# Substitutions in a nanobody against a DUF1059 domain-containing protein

Target, the DUF1059 domain-containing protein: MTTEQQRDEGRTAVQVACDTEVSGCVFLMRTEADDKDRLLEITRDHVSEQHGKEYSLEEIEEQHMTDVEV

Starting nanobody (VHH): QVQLVESGGGLVQAGGSLRLSCAASRRSSGIIAMAWFRQAPGKEREFVAKIAFLPDEATYGDSVKGRFTISRDKGKNTVYLQMDSLKPEDTAVYYCAAISAEYYYERLGEYDYWGQGTQVTVSS

Modelled complex:
């Protein structure tokens, strides 16, 4: 029996996650694609406040944000 | 699917150094961490090093701390393993592995993609 069901037409969301195993951080945010700017701002603030690292919104979008099918 | 390609393995004398590279075929937005494992003949696969892409942090296996350094190119899904002060005990096939954001909470602690491996041989 092969693996079932992949949606041929999915709804695309955007997501950012920290890696919990390495950092201990459980931060994950997934939201609507048109709510991307809020996700980027929350991620920037989270990383600055909790990890002491400064990332631009552009860097987060280009390097850390993932399109996911839901 | 993501393909991982390791390079940089070879033969080196004890006390020497090697730098391994692993490149992923997909853009960085699908991968949140990459790691190195190794396996010597007749032994179980051993964790070597892992680097998270967010936050940008690394962790190491006890047997390699202080001698090996994992790093990555910002903006790419390419990681490096700098191996210094090599010992015959480091002889193994070294495998690159990666974790995808899509499956993160479904398969915690598991790696979604694996490379074919590169041989490192450290002679006495």
């Amino acid at each position: 029996m092969t693996t079932e069901q992949q949606r041929d037409e999915g709804r695309t969301a955007v997501q950012v996650a920290c890696d919990t195993e390495v950092s201990g951080c459980v931060f994950l945010m997934r939201t609507e694609a048109d709510d991307k700017d809020r996700l980027l701002e929350i991620t920037r603030d989270h990383v600055s406040e909790q990890h002491g690292k400064e990332y631009s919104l552009e860097e987060i979008e280009e390097q850390h944000m993932t399109d996911v099918e839901v | 699917q993501v393909q991982l390609v390791e390079s940089g393995g070879g033969l080196v004398q004890a006390g020497g150094s090697l730098r391994l590279s692993c490149a992923a075929s997909r853009r960085s937005s699908g991968i949140i961490a990459m790691a190195w494992f190794r396996q010597a003949p007749g032994k179980e696969r051993e964790f070597v090093a892992k680097i998270a892409f967010l936050p940008d942090e690394a962790t190491y296996g006890d047997s390699v701390k202080g001698r090996f350094t994992i790093s990555r190119d910002k903006g790419k899904n390419t990681v490096y393993l700098q191996m210094d002060s090599l010992k015959p005990e480091d002889t193994a096939v070294y495998y690159c592995a990666a974790i995808s954001a899509e499956y993160y909470y479904e398969r915690l602690g598991e790696y979604d993609y694996w490379g074919q491996g590169t041989q490192v041989t450290v002679s006495s």

The site includes the target's strand residues Gln15 to Ala17, Leu28 and Thr66 to Glu69, the acidic stretch from Cys18 to Ser23, and a surface formed by Phe27, Val47, His51, Lys53, Tyr55 and His64. Numbering is sequential along each chain and follows no antibody scheme.

All structures and outcomes here are computed, and none has been confirmed by experiment. Each mutant is built on the running best and compared with it. That is initially the starting nanobody, which the prediction cannot place confidently on the target.

## The three binding loops

The first mutant changes serine 28 to glycine in CDR1 and tyrosine 104 to histidine in CDR3, and it ranks about the same. Neither version has a reliable position on the target, so there are no contacts to compare, and the starting design stays.

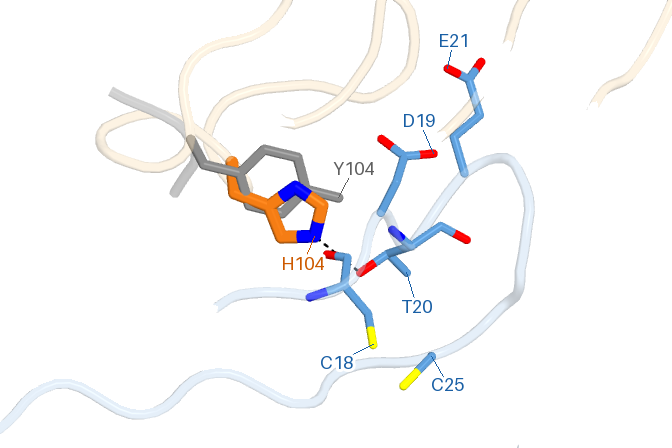
Tyrosine 104 to histidine near target Asp19 and Glu21, with the old side chain gray, the new one orange and target residues blue. Dashes in these pictures mark polar contacts in a single prediction; the text goes by what most predictions agree on, which may be fewer bonds.

Proline 55 to leucine in CDR2, together with alanine 101 to valine in CDR3, is predicted to improve binding. The nanobody now docks with confidence. Its Leu55 rests against the target's Val47, His51 and Lys53, and its Val101 against the target's Gln15 and Leu28. Both add nonpolar bulk that plausibly anchors the loops, though their shares cannot be separated. This mutant becomes the running best.

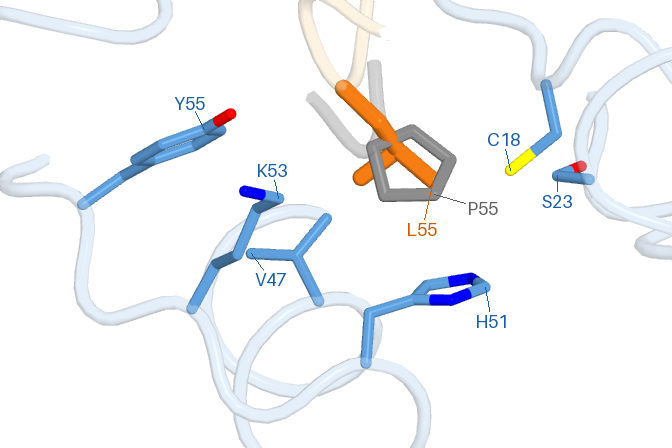
Proline 55 to leucine, with target Val47, His51 and Lys53.

With leucine 55 to phenylalanine and valine 101 to proline, computed binding goes down sharply. The pose becomes uncertain, and neither of those packing contacts can be assigned any longer. A rigid aromatic ring may not fit where leucine does, or proline may distort CDR3.

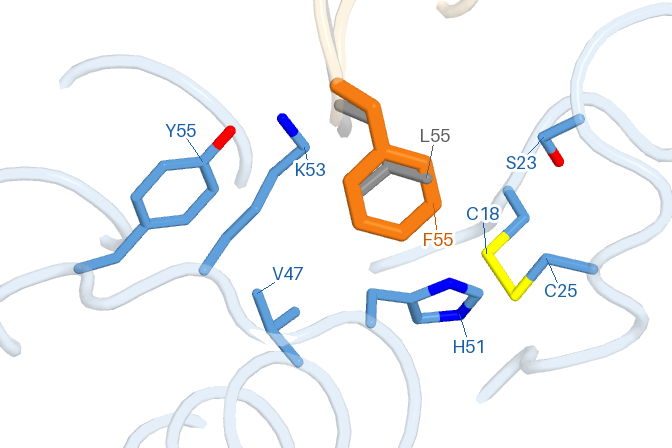
Leucine 55 to phenylalanine, with target Val47, His51 and Tyr55.

Isoleucine 99 to asparagine and glutamate 106 to arginine, both in CDR3, give a mutant that ranks far better. The contacts do not explain the gain: residue 99 only grazes the target's Asp19 before and after, and residue 106 has no lasting partner. A polar amide and a more positive loop may suit this acidic surface. Both substitutions are carried forward.

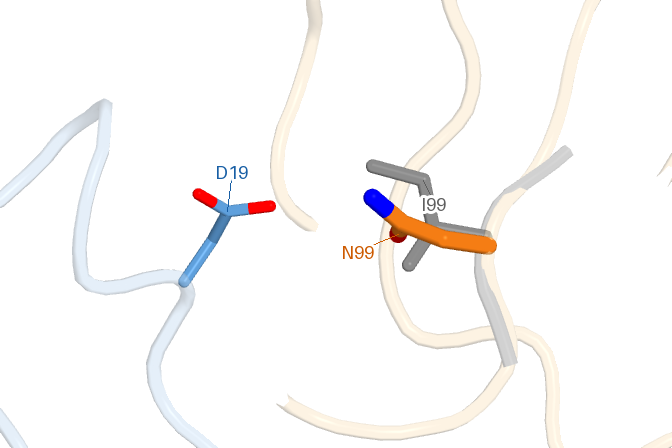
Isoleucine 99 to asparagine, with target Asp19.

## CDR1 and the target's strands

Changing glycine 30 to phenylalanine in CDR1 and phenylalanine 53 to tyrosine in CDR2 is expected to hurt badly. In the running best, the backbone of Gly30 hydrogen-bonds to that of the target's Asp67, and Phe53 makes a backbone hydrogen bond to the target's His64. The mutant has no dependable pose. A ring in place of glycine may crowd this close approach, although the added hydroxyl could also contribute.

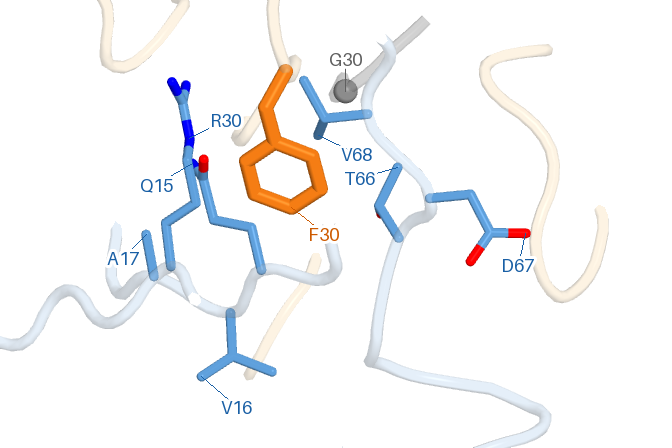
Glycine 30 to phenylalanine, with target Gln15, Thr66 and Asp67.

Arginine 27 to lysine with isoleucine 32 to threonine leaves predicted binding essentially unchanged. Lys27 brushes the target's Asp67, where arginine had no regular contact. Thr32, branched like isoleucine, still sits against the target's Ala17, and the binder's Gly30 gains a backbone hydrogen bond to the target's Gln15. The running best stays.

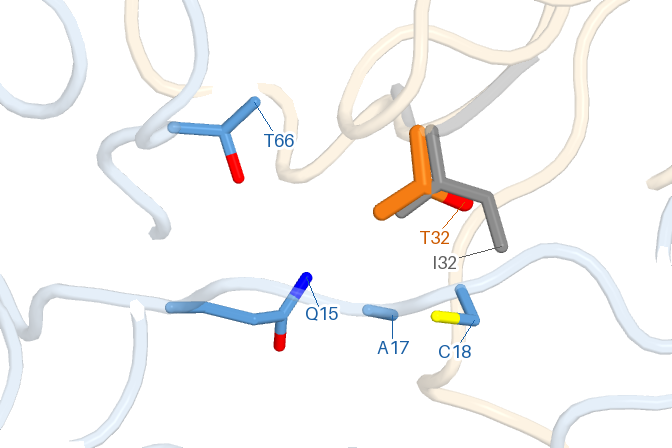
Isoleucine 32 to threonine, with target Gln15 and Ala17.

The mutant carrying glycine 30 to serine and alanine 52 to glutamate ranks worse. Ser30 loses the backbone bond to the target's Asp67 and only skims the nearby strands. In CDR2, Glu52 lies against the target's Asp19 and Val22, as alanine did. The clearer change is at position 30, but the pairing leaves the cause open.

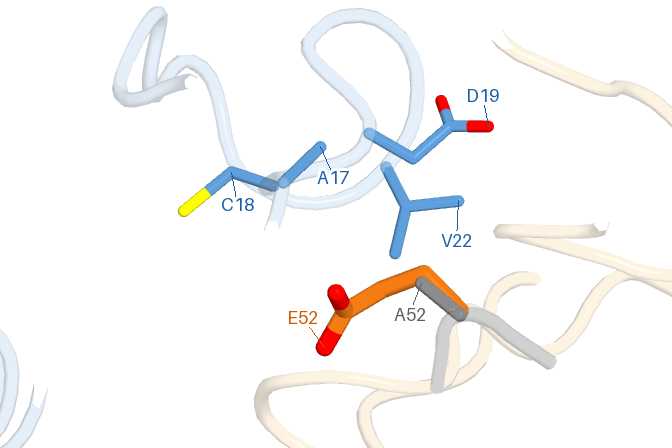
Alanine 52 to glutamate, with target Asp19 and Val22.

Glycine 30 to proline, combined with tyrosine 111 to phenylalanine in CDR3, is predicted to impair binding severely. No trustworthy pose remains. The binder's Tyr111 had only a marginal contact with the target's Glu21, so suspicion falls on proline, which restricts the backbone and lacks an amide hydrogen to donate.

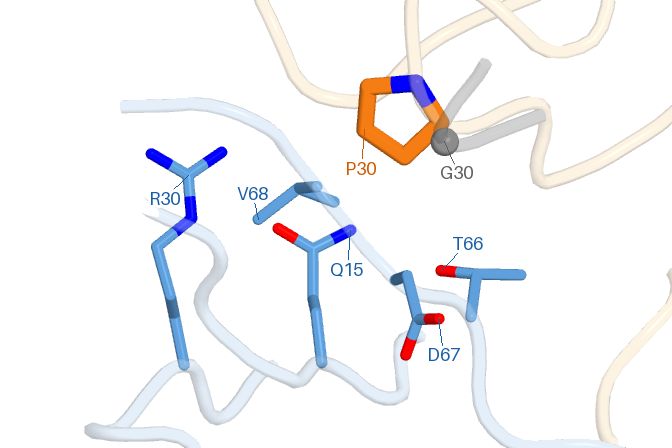
Glycine 30 to proline, with target Thr66, Asp67 and Val68.

When isoleucine 32 to threonine is paired with serine 100 to tryptophan, computed binding goes down. The pose shifts: Thr32 leaves the target's Ala17, and both new residues just reach the target's Thr66. The binder's Gly30 and Phe53 lose their backbone bonds, and its Leu54 also comes off Ala17. New backbone bonds from the binder's Leu55 and Glu102 do not compensate. Since Thr32 was tolerated earlier, the bulky tryptophan in CDR3 is the likelier cause.

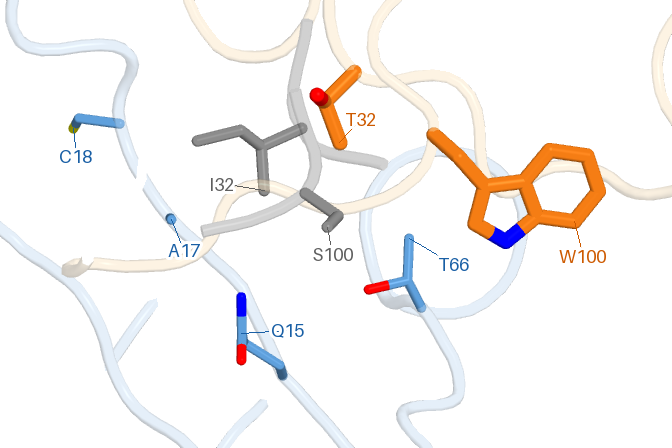
Isoleucine 32 to threonine and serine 100 to tryptophan, with target Ala17 and Thr66.

## Around the target's Asp19, Glu21 and Val22

Returning asparagine 99 to isoleucine while changing glutamate 110 to arginine is expected to hurt. Residue 99 remains at the fringe of the target's Asp19 and residue 110 has no stable contact, so the contacts offer no explanation. The result fits a preference for asparagine at 99 without isolating it, and suggests that added positive charge is not enough.

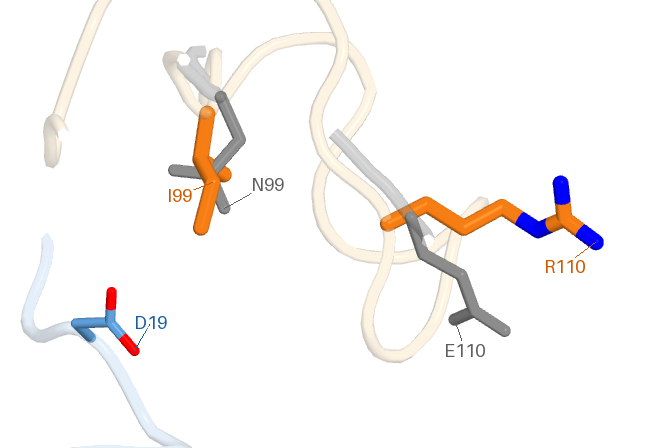
Asparagine 99 to isoleucine and glutamate 110 to arginine, with target Asp19.

Threonine 59 to lysine in CDR2 with tyrosine 111 to tryptophan ranks worse. Both turn glancing contacts into closer ones: Lys59 hydrogen-bonds to the backbone of the target's Val22, and Trp111 leans on the target's Glu21. But the pose moves. The binder's Lys50 loses its salt bridge to the target's Asp19, its Ala52 leaves that residue, and its Gly30 bond breaks. The local gains seem to cost more elsewhere.

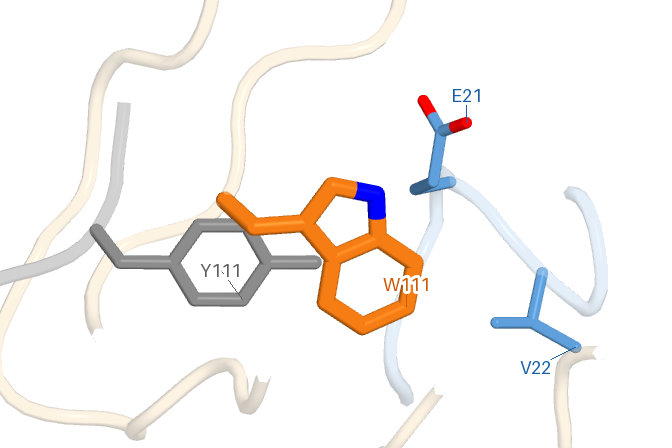
Tyrosine 111 to tryptophan, with target Glu21 and Val22.

A triple mutant, serine 28 to arginine, lysine 50 to asparagine and glutamate 57 to leucine, is predicted to impair binding greatly. Ser28 had nestled against the target's Asp67 and Glu69, whereas Arg28 finds no consistent partner. Asn50 still meets the target's Val22 but, being neutral, cannot keep the salt bridges to Asp19 and Glu21. Leu57 settles on the target's Ser23, yet the pose shifts and the backbone bonds of the binder's Gly30 and Phe53 disappear.

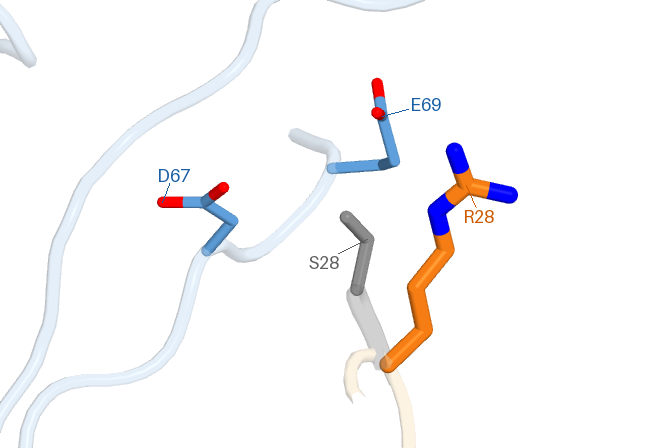
Serine 28 to arginine, with target Asp67 and Glu69.

## CDR1 and CDR2 across the site

Computed binding goes down steeply with serine 29 to arginine and isoleucine 32 to phenylalanine. Arg29, like serine, makes only faint contact, despite reaching the target's acidic Asp67 and Glu69. Phe32 lies on the target's Asp19 instead of Ala17, and the binder's Gly30 bond is lost. The ring may be too large for the space over Ala17.

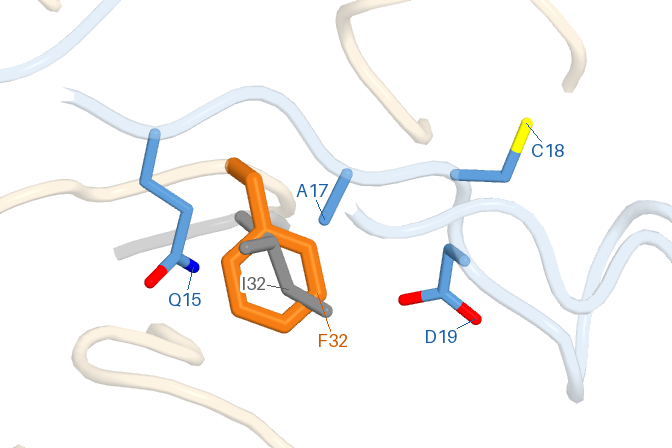
Isoleucine 32 to phenylalanine, with target Ala17 and Asp19.

Serine 29 to leucine, leucine 55 to isoleucine and aspartate 56 to glutamine together rank far worse. Leu29 hardly engages the target. Ile55 keeps the target's His51 and gains Ser23 and a backbone bond to Lys53, but gives up Val47. Gln56 hydrogen-bonds to the target's Tyr55, which aspartate only grazed. Meanwhile, the binder's Gly30 and Phe53 bonds vanish. Side-chain shape at 55 may matter as much as hydrophobicity.

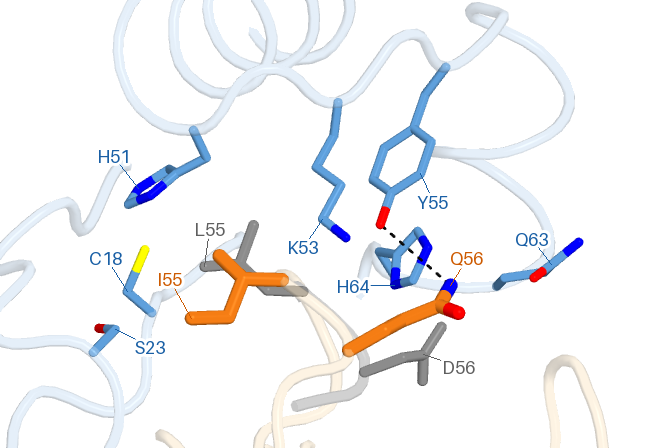
Leucine 55 to isoleucine and aspartate 56 to glutamine, with target His51, Lys53 and Tyr55.

The combination of serine 28 to histidine, lysine 50 to tyrosine and glutamate 102 to valine is expected to hurt considerably. His28 hydrogen-bonds to the target's Asp67 but leaves Glu69, while Val102 comes just within reach of the target's Asp19. Tyr50 trades the salt bridges for a neutral hydrogen bond to Asp19. As with asparagine at 50, losing the positive charge is a plausible cause, despite new packing by the binder's Tyr105.

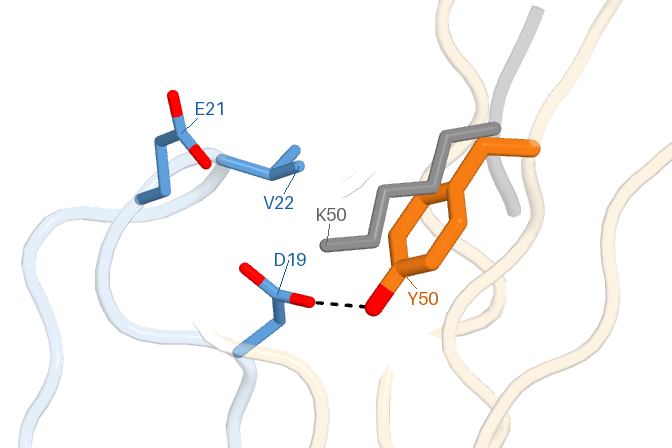
Lysine 50 to tyrosine, with target Asp19, Glu21 and Val22.

Arginine 27 to lysine, alanine 52 to glutamate and threonine 59 to valine yield a mutant that ranks better. Lys27 lightly touches the target's Thr66 and Asp67, and Glu52 keeps alanine's contacts with Asp19 and Val22. Val59, with a methyl replacing threonine's hydroxyl, now sits snugly on the target's Val22, and the binder's Leu108 gains contact with Glu21. This nonpolar packing may explain the gain, though no substitution is isolated. All three enter the running best, and the tolerance of Glu52 points toward Ser30 in the earlier loss.

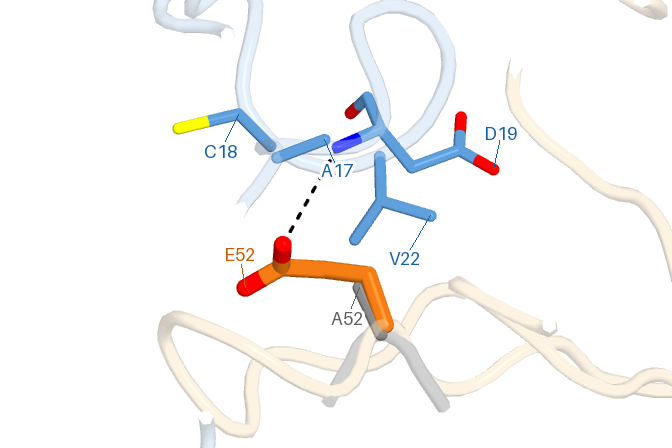
Alanine 52 to glutamate, with target Ala17, Asp19 and Val22.

With isoleucine 32 to valine, phenylalanine 53 to valine and leucine 54 to methionine, computed binding goes down a long way. The shorter Val32 loosens its hold on the target's Ala17 and Asp19. Val53 keeps the backbone bond to the target's His64 and adds packing there. Met54 retains its backbone bonds and contacts with the target's Val16 to Cys18 and Phe27, but exchanges packing on Val47 and His64 for Thr43. The binder's Leu55 also loses the target's Cys18. Even conservative substitutions appear to disturb this fit.

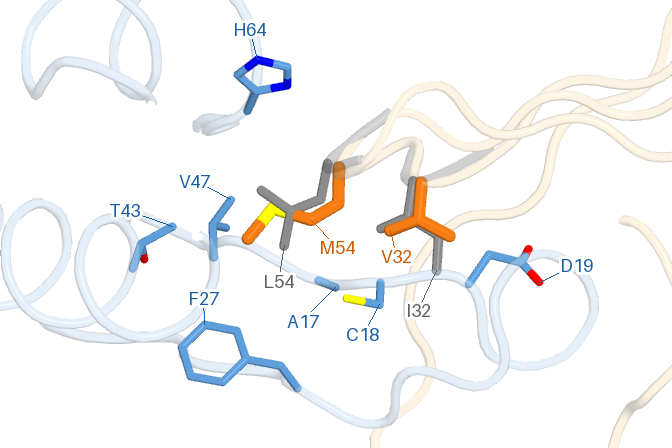
Leucine 54 to methionine and isoleucine 32 to valine, with target Ala17, Phe27 and Val47.

Glycine 30 to phenylalanine with phenylalanine 53 to tyrosine, now on the updated running best, again ranks far worse. Here Gly30 only skims the target's strands, so there is no Asp67 bond to lose. Phe30 rests on the target's Thr66, Tyr53 loses the backbone bond to His64, and the binder's Leu54 parts from the target's Phe27. Added bulk may be pushing CDR2 out of place.

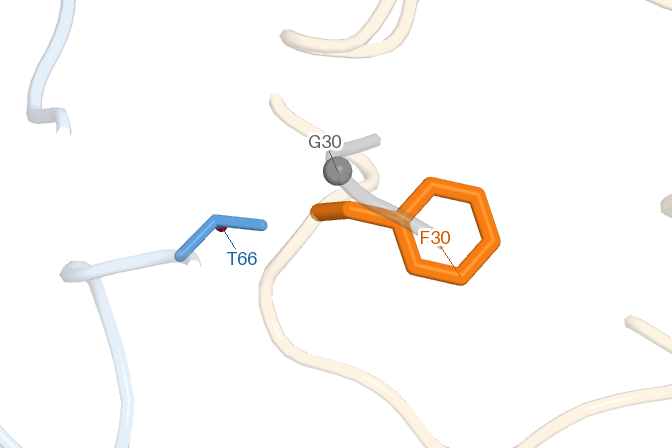
Glycine 30 to phenylalanine beside target Thr66, with the old binder laid onto the new pose.

## The complete interface

The best design overall has Lys27, Glu52, Leu55, Val59, Asn99, Val101 and Arg106. It ranks far better than the start, and its predicted interface is confident.

Final nanobody: QVQLVESGGGLVQAGGSLRLSCAASRKSSGIIAMAWFRQAPGKEREFVAKIEFLLDEAVYGDSVKGRFTISRDKGKNTVYLQMDSLKPEDTAVYYCAANSVEYYYRRLGEYDYWGQGTQVTVSS

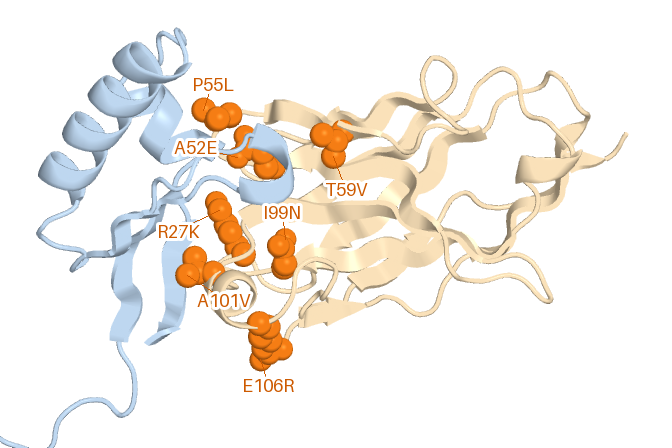
The whole final complex, with the target pale blue, the binder pale orange and side chains that differ from the start as orange spheres.

The predictions favor a nonpolar CDR2 tip. The binder's Leu54 fits among the target's Val16 to Cys18, Phe27, Val47 and His64, with Leu55 beside it on Val47, His51 and Lys53. Backbone hydrogen bonds from binder residues 53 and 54 secure the tip at the target's His64 and Tyr55, and framework Arg72 adds bonds to the target's Gln63 and His64.

At the target's Asp19 and Glu21, they favor the positive charge of the binder's Lys50, supported by polar Asn99, which hydrogen-bonds to Asp19 in the final model. Compact, branched binder side chains suit the periphery: Ile32 on Ala17, Val59 on Val22, and Val101 on Gln15 and Leu28. CDR1 appears to need glycine at 30, probably for its small size or flexibility.

The predictions disfavor mutants that replace Gly30, neutralize Lys50, reshape either CDR2 leucine, or put large rings at 32 or 100, though each such substitution comes with others. New contacts are not expected to help when they displace the ones that hold the pose.